In silico affinity maturation of an antibody Fv against a DUF5348 domain-containing protein

The target is a DUF5348 domain-containing protein from Nocardiopsis, and the binder is an antibody Fv, numbered here sequentially along each chain.

Target: MTGTLITKKSDIPASGRLGVWQGGEFSWYPHDAHEGYYYCQILGDGGDVVWRTTFDGRFLRELIMWKVERGLFRRRCEPLHTTQQVTRDR

Starting design: VH: QVQLVQSGAEVKKPGASVKVSCKASGYTFTGYFMSWVRQAPGQGLEWMGVIYHDGITNYAQKLQGRVTMTTDTSTSTAYMELRSLRSDDTAVYYCARLFMFYFDVWGQGTTVTVSS VL: DIQMTQSPSSLSASVGDRVTITCRASEDIAFLLSWYQQKPGKAPKLLIYAAKKLQTGVPSRFSGSGSGTDFTLTISSLQPEDFATYYCQQSLTPPTFGQGTKLEIK

A model of the two together, with the target as the first chain:
Amino acid sequence: MTGTLITKKSDIPASGRLGVWQGGEFSWYPHDAHEGYYYCQILGDGGDVVWRTTFDGRFLRELIMWKVERGLFRRRCEPLHTTQQVTRDR
Amino acid sequence: QVQLVQSGAEVKKPGASVKVSCKASGYTFTGYFMSWVRQAPGQGLEWMGVIYHDGITNYAQKLQGRVTMTTDTSTSTAYMELRSLRSDDTAVYYCARLFMFYFDVWGQGTTVTVSS
Amino acid sequence: DIQMTQSPSSLSASVGDRVTITCRASEDIAFLLSWYQQKPGKAPKLLIYAAKKLQTGVPSRFSGSGSGTDFTLTISSLQPEDFATYYCQQSLTPPTFGQGTKLEIK
């Protein structure tokens, strides 16, 4: 299972994580109580949660594309469930 | 019909603690996050922190170590405790529901006065 | 932290005037900006979210614009009930508010 390159909104999976240009990671996954919503979080370099919020899917995809297109997020989206990422996928 | 009702005004001496409650109604409490924002007299809004439905918290850096936020899901109530109070902690304290990335519902505010 | 700077800090205007308040972020926040109105002795009230989207029940004379680092709140024709303090707030990271803009009757 390799990462996906994000070039357009339809490339964005229902869950994933993207590197941030200056360090850290942005990740998201479906909300367990609100259909169409997602938990989103920023992880620091040490894997700790720095910030968490909720987005609907449209805003989430718009934000990801905005940051990716401007080089602020890296384009390679990794899955949450790789074995090398267990300690960073909270 | 969504409503946040806070506990009443408090007067405290420096060094004491205060615990403000915020009772939620009209929505599924565990489906949202609760934040606290304060406002000193004549000043702007200052974010204090957030508690997520799973008990994880993030606090404003300047308050780290002095603030504790908790919830009681059985009563749909959030709590904010500020310890080692100083005179510059005199403010109105608001609870505010975090929906997506903005605060859509606010409590009425709780005035905390810290005076010697 | 992302700093939010509002301009002006205060202004005086008359009923019927067009008013513009600006908010600048210290770094790119995309469209993750909200505007709040606060009247004395009351809690803030959400006006605008996602830079441009009007909250339910907010009069259409309020509008928001901008993206990235520069944002504007516009009131097209002031009403007596619009005299208040206005705050912007970023939501990309732990929230920070602008210092506020007090809008007073001339």

Every structure and every verdict on binding below is computed, and none has been measured.

The first mutant carries VH H53D/F99Y/M100Q, and it is a better predicted binder than the starting design. In CDR-H2, H53 hydrogen-bonds to the target's Y39 and packs against it; D53 keeps the hydrogen bond without the packing. In CDR-H3, F99 only packs on the target's Y37, while Y99 also hydrogen-bonds to it. M100 lies against Y37, T54 and F59, and Q100 stays there, reaches F55, and adds a side-chain hydrogen bond to the backbone of D56. The extra polar contacts may help, but the three mutations come together and none can be credited alone. This mutant becomes the best design so far.

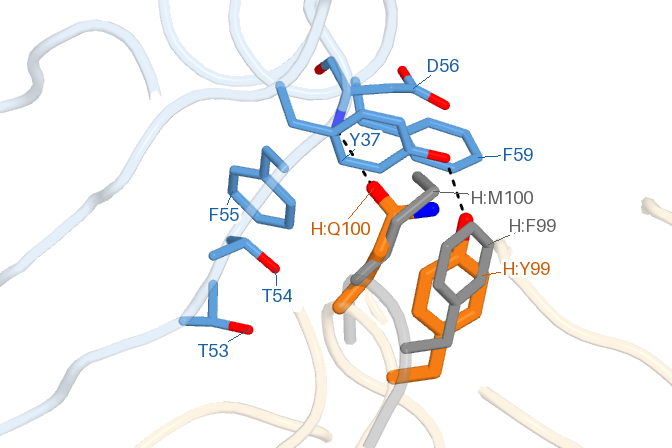
VH M100Q and F99Y near the target's Y37, T53, T54, F55, D56 and F59, with old side chains in gray, new ones in orange and target residues in blue. In every panel, a dashed line is a polar contact in that particular model; the text counts only contacts that most of the models share.

Next comes VH F101P/VL K53Y, added to that design, and again the modelled interaction gets stronger. F101, in CDR-H3, packs on the target's F55 and F59; P101 keeps only F55. K53, in CDR-L2, rests on F59, and Y53 does the same with an aromatic ring in place of a charged chain. Elsewhere VH F33 regains the target's Y39 and VL F31 reaches F55. These shifts are modest and do not clearly explain the gain, nor do they show which mutation brings it. The double mutant is carried forward as the best design so far.

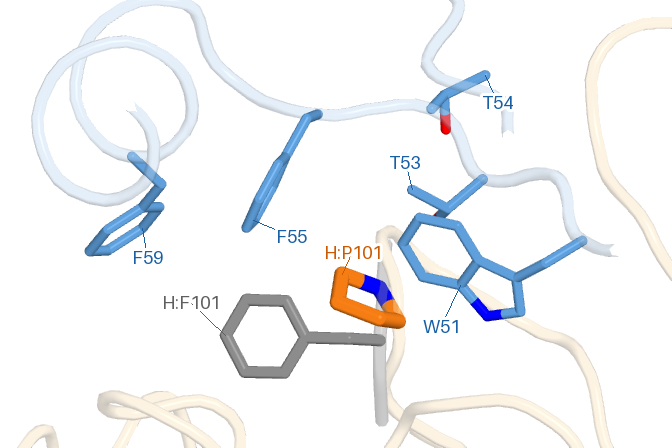
VH F101P near the target's W51, T53, T54, F55 and F59.

VL F31Y/S91T is a far poorer predicted binder than the best design so far, which stays unchanged. F31, in CDR-L1, sits among the target's F55, F59, E62 and L63. Y31 forms side-chain hydrogen bonds to the backbone of F59 and L63 and touches W66, but no longer packs on F55 or F59. In CDR-L3, S91 and T91 alike make a backbone hydrogen bond to W51. VL D28 also loses its hydrogen bond to W66. A likely reason is that the added hydroxyl suits this largely hydrophobic spot less well than plain phenylalanine, though S91T is not tested separately.

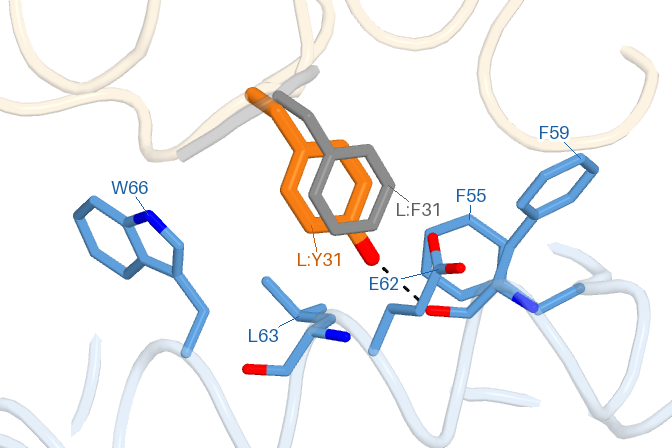
VL F31Y near the target's F55, F59, E62, L63 and W66.

With VH D54E/VL L92V, the modelled interaction gets weaker, and the best design so far is kept. D54, in CDR-H2, forms a salt bridge with the target's R52. Glutamate has the same charge on a longer side chain, yet E54 makes no steady contact with the target. In CDR-L3, L92 packs on W21, Q22 and W51, and the smaller V92 gives up W51. VH D53 also loses its hydrogen bond to Y39. Loss of the salt bridge is a plausible cause, but the valine may contribute too.

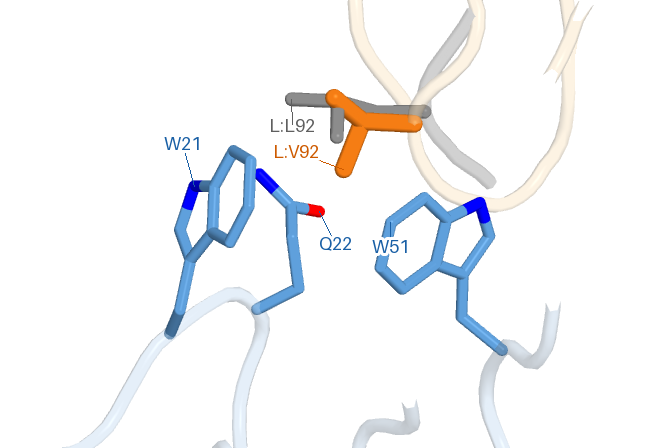
VL L92V near the target's W21, Q22 and W51.

The mutant VH I56M/VL L32G falls far behind the best design so far in predicted binding, so it is dropped. I56, in CDR-H2, packs on the target's V49, and M56 keeps that contact and adds R52. The bigger change is in CDR-L1, where L32 lies against W21, F55 and L63, while G32 has only a slight touch on F59. Neighbouring VL F31 loses F55 as well. Glycine has no side chain to fill a hydrophobic site, which probably accounts for much of the drop, though the methionine is not cleared.

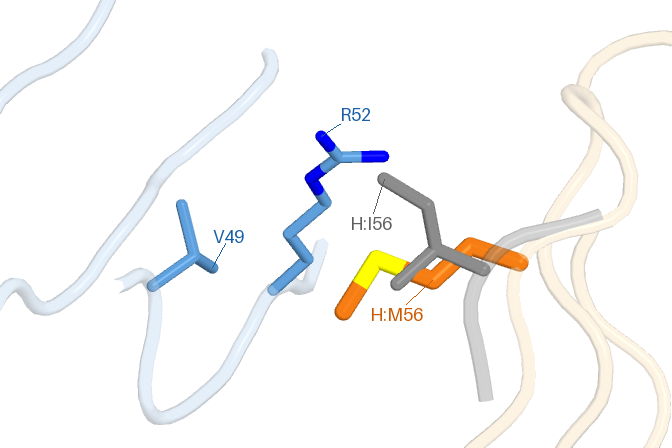
VH I56M near the target's V49 and R52.

VH Q100H/P101H puts two histidines side by side in CDR-H3, and it is a far poorer predicted binder. The best design so far remains in place. H100 keeps both hydrogen bonds of Q100, one from its own backbone to the target's T53 and one from its side chain to the backbone of D56. It loses Y37 but packs on D56 and F59 as well as F55. H101 still packs on F55, as P101 does. With so much preserved, the contacts do not explain so large a fall.

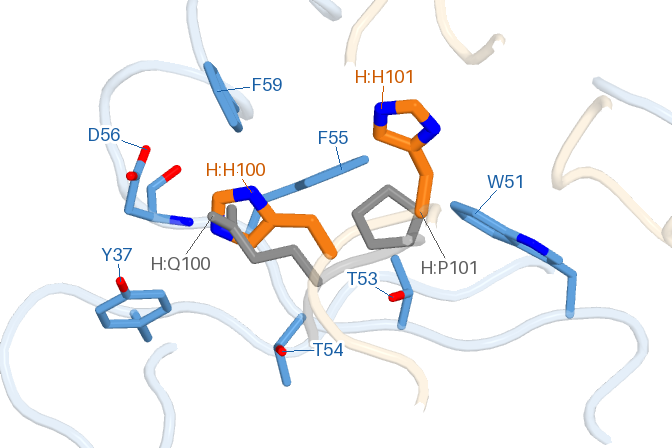
VH Q100H and P101H near the target's Y37, W51, T53, T54, F55, D56 and F59.

In VH Y52R/Y99F, the modelled interaction becomes much weaker, and the best design so far does not change. Y52, in CDR-H2, packs on the target's R52 and hydrogen-bonds through its side chain to that residue's backbone. R52 of VH still packs there, but the hydrogen bond is gone and two positive charges now lie close together. In CDR-H3, F99 keeps touching the target's Y37 without the hydrogen bond made by Y99. Repulsion between the two arginines is the likeliest problem, although the mutant does not separate it from the loss at 99.

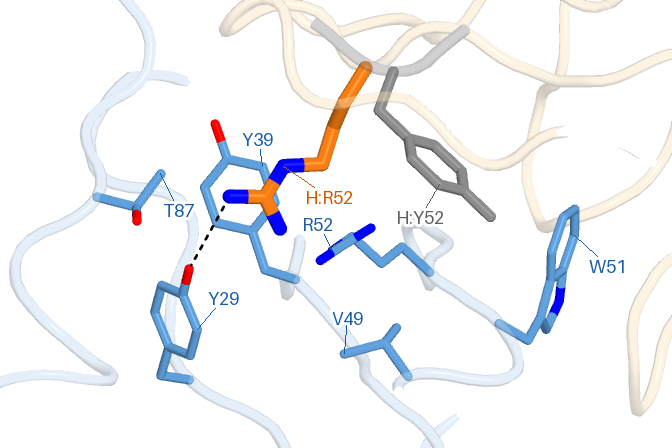
VH Y52R near the target's Y29, Y39, V49, W51, R52 and T87.

VH F33Y/Q100H is a poorer predicted binder, and the best design so far stands. F33, in CDR-H1, packs on the target's Y39, R52, T53 and T54, whereas Y33 holds only R52 and T53. H100 retains the packing and hydrogen bonds of Q100 and adds F59. Further away, VH D53 loses its hydrogen bond to Y39 and VL D28 loses its own to W66. The tyrosine's smaller set of contacts fits the result, but histidine at 100 is present too, so the blame stays shared.

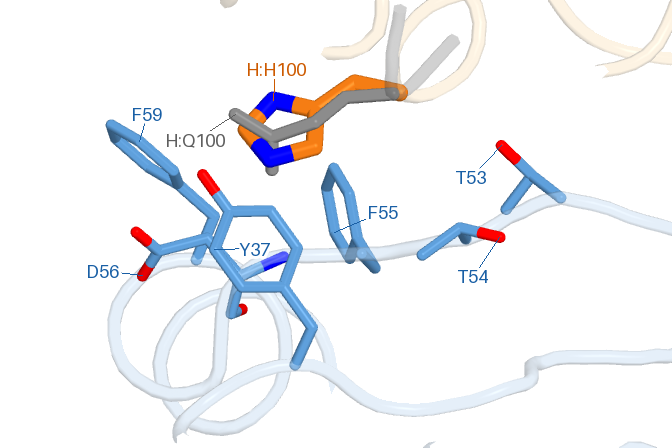
VH Q100H near the target's Y37, T53, T54, F55, D56 and F59.

The mutant VH Y102P/VL L92D is a better predicted binder and replaces the best design so far. Y102, late in CDR-H3, has only a slight touch on the target's F55, and P102 has no steady contact at all. In CDR-L3, L92 packs on W21, Q22 and W51; D92 gives up all three and forms a salt bridge with K67. Around them, VH D53 packs on Y39 and VH L98 on W51, while VH Y99 loses its hydrogen bond to Y37. Pairing a negative side chain with a lysine is a reasonable explanation for the gain, but the proline may also play a part.

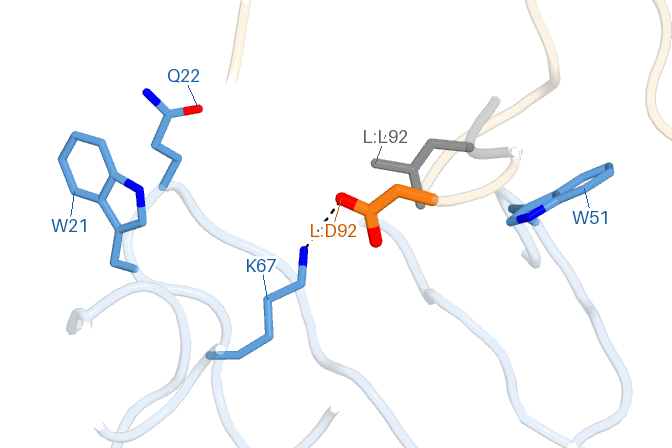
VL L92D near the target's W21, Q22, W51 and K67.

VH F33Y/VL D28E, built on this new best design, makes the modelled interaction weaker and is not kept. Y33 gains a hydrogen bond to the target's T54 but loses the packing of F33 on Y39. In CDR-L1, D28 packs on W66 and L72 and hydrogen-bonds to W66; the longer E28 keeps the packing and loses the hydrogen bond. VH D53 and D54 pick up salt bridges with R88, which evidently do not make up the difference. The lost contacts at Y39 and W66 may matter, in proportions this mutant cannot show.

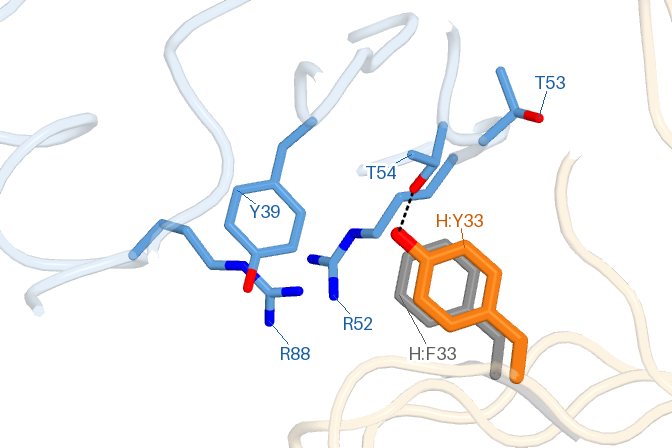
VH F33Y near the target's Y39, R52, T53, T54 and R88.

VH Y99G/P102G is a far poorer predicted binder, leaving the best design so far as it was. In that design Y99 hydrogen-bonds to the target's H34 and packs on H34, Y37 and T54. G99 leaves just a faint contact with T54. At 102, neither proline nor glycine has a steady partner. The fall probably reflects the missing aromatic side chain at 99, but two glycines may also loosen the loop, and the effects are not separated.

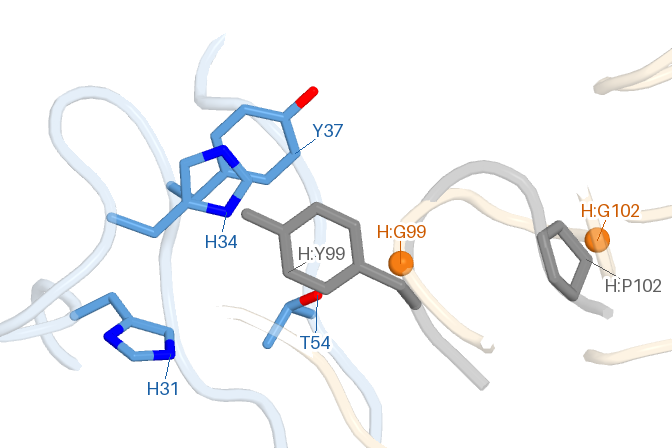
VH Y99G and P102G near the target's H31, H34, Y37 and T54.

For VH Y99F/VL Y53K, predicted binding is about the same, and the best design so far is retained. F99 loses the hydrogen bond to the target's H34 but still packs on H34, Y37 and T54. K53 makes only slight contact with F59, where Y53 packs properly, while VL F31 and L32 both gain contact with F59. The simplest reading is that the aromatic ring at 99 matters more than its hydroxyl, though a loss from one mutation could be hidden by a gain from the other.

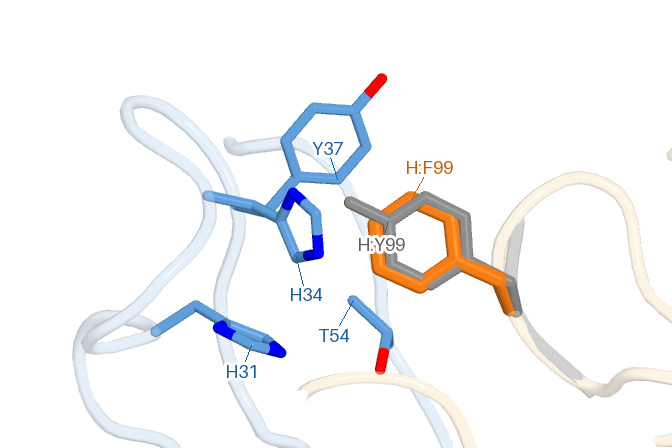
VH Y99F near the target's H31, H34, Y37 and T54.

VH Y99Q/VL A30M sends predicted binding far down, and the best design so far remains. Q99 only grazes H34, T53 and T54 of the target, and the hydrogen bond to H34 disappears. In CDR-L1, A30 packs on W66, and the larger M30 also covers L63 and K67. VH Q100 loses its side-chain hydrogen bonds to D56. Glutamine is polar but has no aromatic ring, which may be why it cannot replace tyrosine here; the methionine, despite its added contacts, could still do harm.

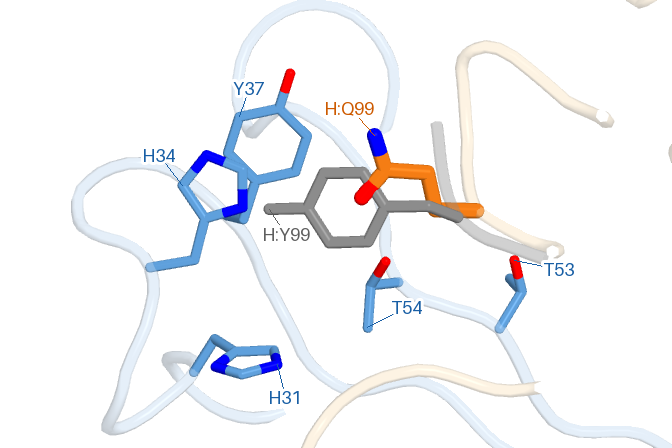
VH Y99Q near the target's H31, H34, Y37, T53 and T54.

VH Y52L/VL F31G is a far poorer predicted binder, so nothing is carried forward. Y52 packs on the target's R52 and hydrogen-bonds to its backbone, and F31 packs on E62 and L63. Leucine cannot make that side-chain hydrogen bond, and glycine removes the phenylalanine ring. The model does not place either new residue reliably against the target, so there are no new contacts to interpret. Losing both anchors at once is the probable cause, with no way to divide it.

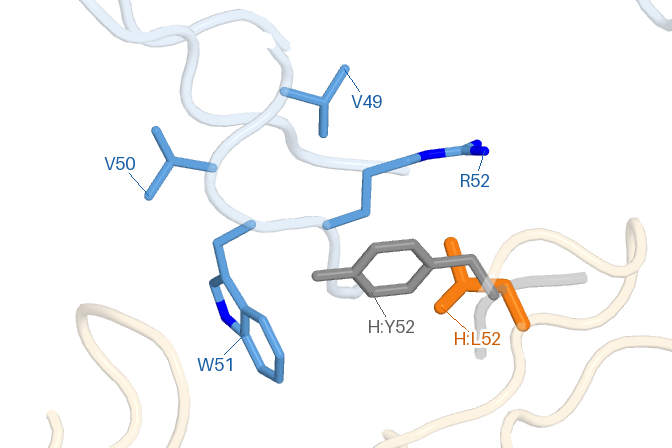
VH Y52L near the target's V49, V50, W51 and R52.

With VH V50L/L98V/VL D92V, the modelled interaction gets much weaker, and the best design so far holds. V50 and L50 in CDR-H2 both make only slight contact with the target's W51. In CDR-H3, L98 packs on W51, but the shorter V98 finds no steady partner. V92 exchanges the salt bridge with K67 for packing on W21 and Q22 and a backbone hydrogen bond to W51. Losing the charge pair and the leucine's packing could both count, and the mutant does not rank them.

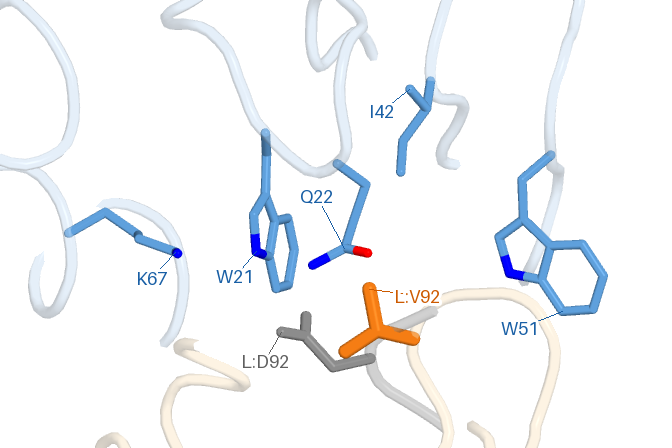
VL D92V near the target's W21, Q22, I42, W51 and K67.

VH N58W/Y99F is a poorer predicted binder than the best design so far, which is kept. N58, in CDR-H2, hydrogen-bonds through its side chain to the backbone of the target's V49. W58 packs on V50 instead, and nearby VH I56 lets go of V49. F99 again packs on H34, Y37 and T54 without the hydrogen bond to H34. The bulky tryptophan may disturb this edge of the interface, but the mutant does not prove it.

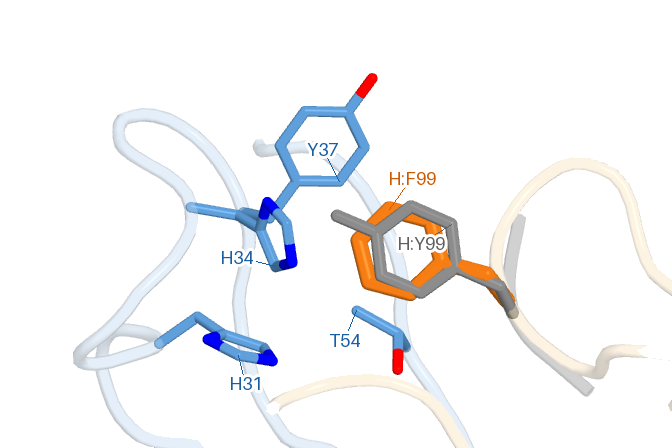
VH Y99F near the target's H31, H34, Y37 and T54.

VH I56D/VL Y49I/P95I is a far poorer predicted binder, and the best design so far is unchanged. I56 packs on the target's V49, while D56 merely brushes R52. Y49, a light-chain framework residue, packs on F59, and I49 does so too. In CDR-L3, P95 packs on W51 and I95 has no steady contact. VH Y52 also loses its hydrogen bond to the backbone of R52. A charged aspartate is a poor replacement for isoleucine beside valine, which may explain part of the fall.

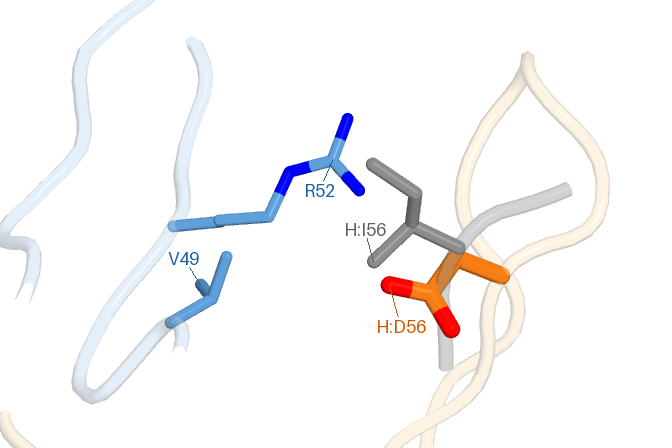
VH I56D near the target's V49 and R52.

VL F31L/L32R/D92G is also a far poorer predicted binder, and the best design so far stays. F31 packs on the target's E62 and L63, L32 on F55 and L63, and D92 forms the salt bridge with K67. None of the three replacements has a dependable position in the model. R32 brings charge to a hydrophobic site and G92 removes the partner of K67, so either could be costly, but the three effects cannot be told apart.

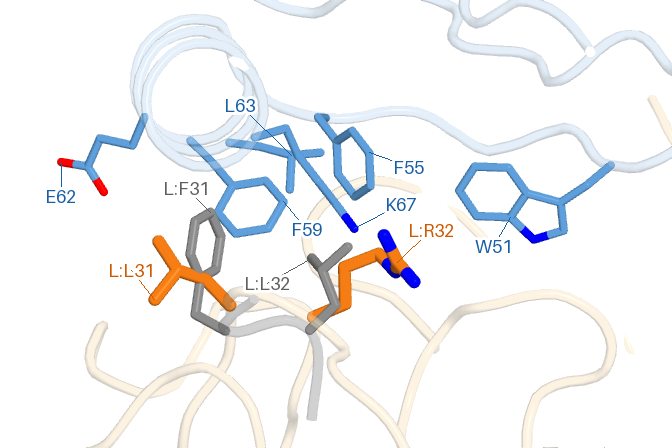
VL L32R and F31L near the target's W51, F55, F59, E62, L63 and K67.

The best design overall is therefore the one that gained VH Y102P/VL L92D. It carries VH H53D/F99Y/M100Q/F101P/Y102P and VL K53Y/L92D, and it is a far better predicted binder than the starting design.

Final design: VH: QVQLVQSGAEVKKPGASVKVSCKASGYTFTGYFMSWVRQAPGQGLEWMGVIYDDGITNYAQKLQGRVTMTTDTSTSTAYMELRSLRSDDTAVYYCARLYQPPFDVWGQGTTVTVSS VL: DIQMTQSPSSLSASVGDRVTITCRASEDIAFLLSWYQQKPGKAPKLLIYAAKYLQTGVPSRFSGSGSGTDFTLTISSLQPEDFATYYCQQSDTPPTFGQGTKLEIK

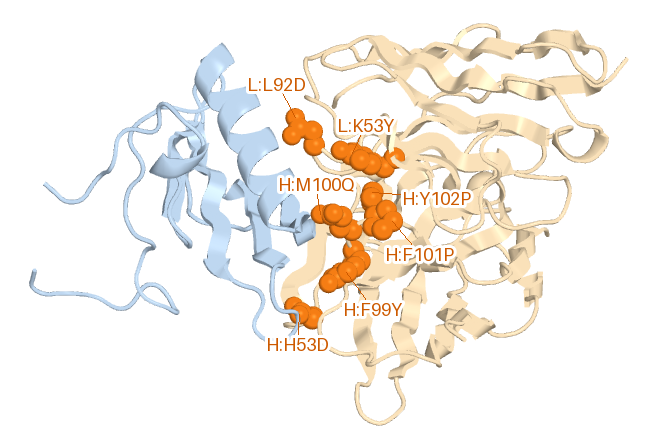
The whole final complex, with the target in pale blue, the binder in pale orange and the side chains that differ from the start as orange spheres.

What the predictions favor is a binder that covers the target's hydrophobic surface and meets its positive charges with negative ones. On the light chain, positions 31 and 32 lie against F55, E62 and L63. Phenylalanine and leucine are the residues to keep there: tyrosine, glycine and leucine at 31, and glycine and arginine at 32, all appear in much weaker mutants, though always with other mutations.

On the heavy chain, position 99 wants an aromatic side chain facing H34, Y37 and T54. Tyrosine is the safe choice, and phenylalanine may serve, since one mutant with it holds level; glycine and glutamine both go with large losses. Position 52 favors tyrosine, which packs on R52 and hydrogen-bonds to its backbone, over arginine or leucine. Position 33 favors phenylalanine over tyrosine, position 56 isoleucine over aspartate and probably methionine, and position 100 glutamine over histidine, each with the doubt that comes from combined mutations.

Charge needs care. Aspartate at VH 54 pairs with R52, and aspartate at VL 92 pairs with K67. Glutamate at 54 loses its contact, and valine or glycine at 92 gives up the salt bridge, in mutants that are all predicted to be weaker. Avoid adding positive charge beside R52. VL 53 looks more tolerant, since tyrosine and lysine there may be nearly interchangeable. The broader lesson is to judge a mutation by the contacts it gives up as well as those it adds, because several mutants here gain new contacts and are still predicted to bind less well.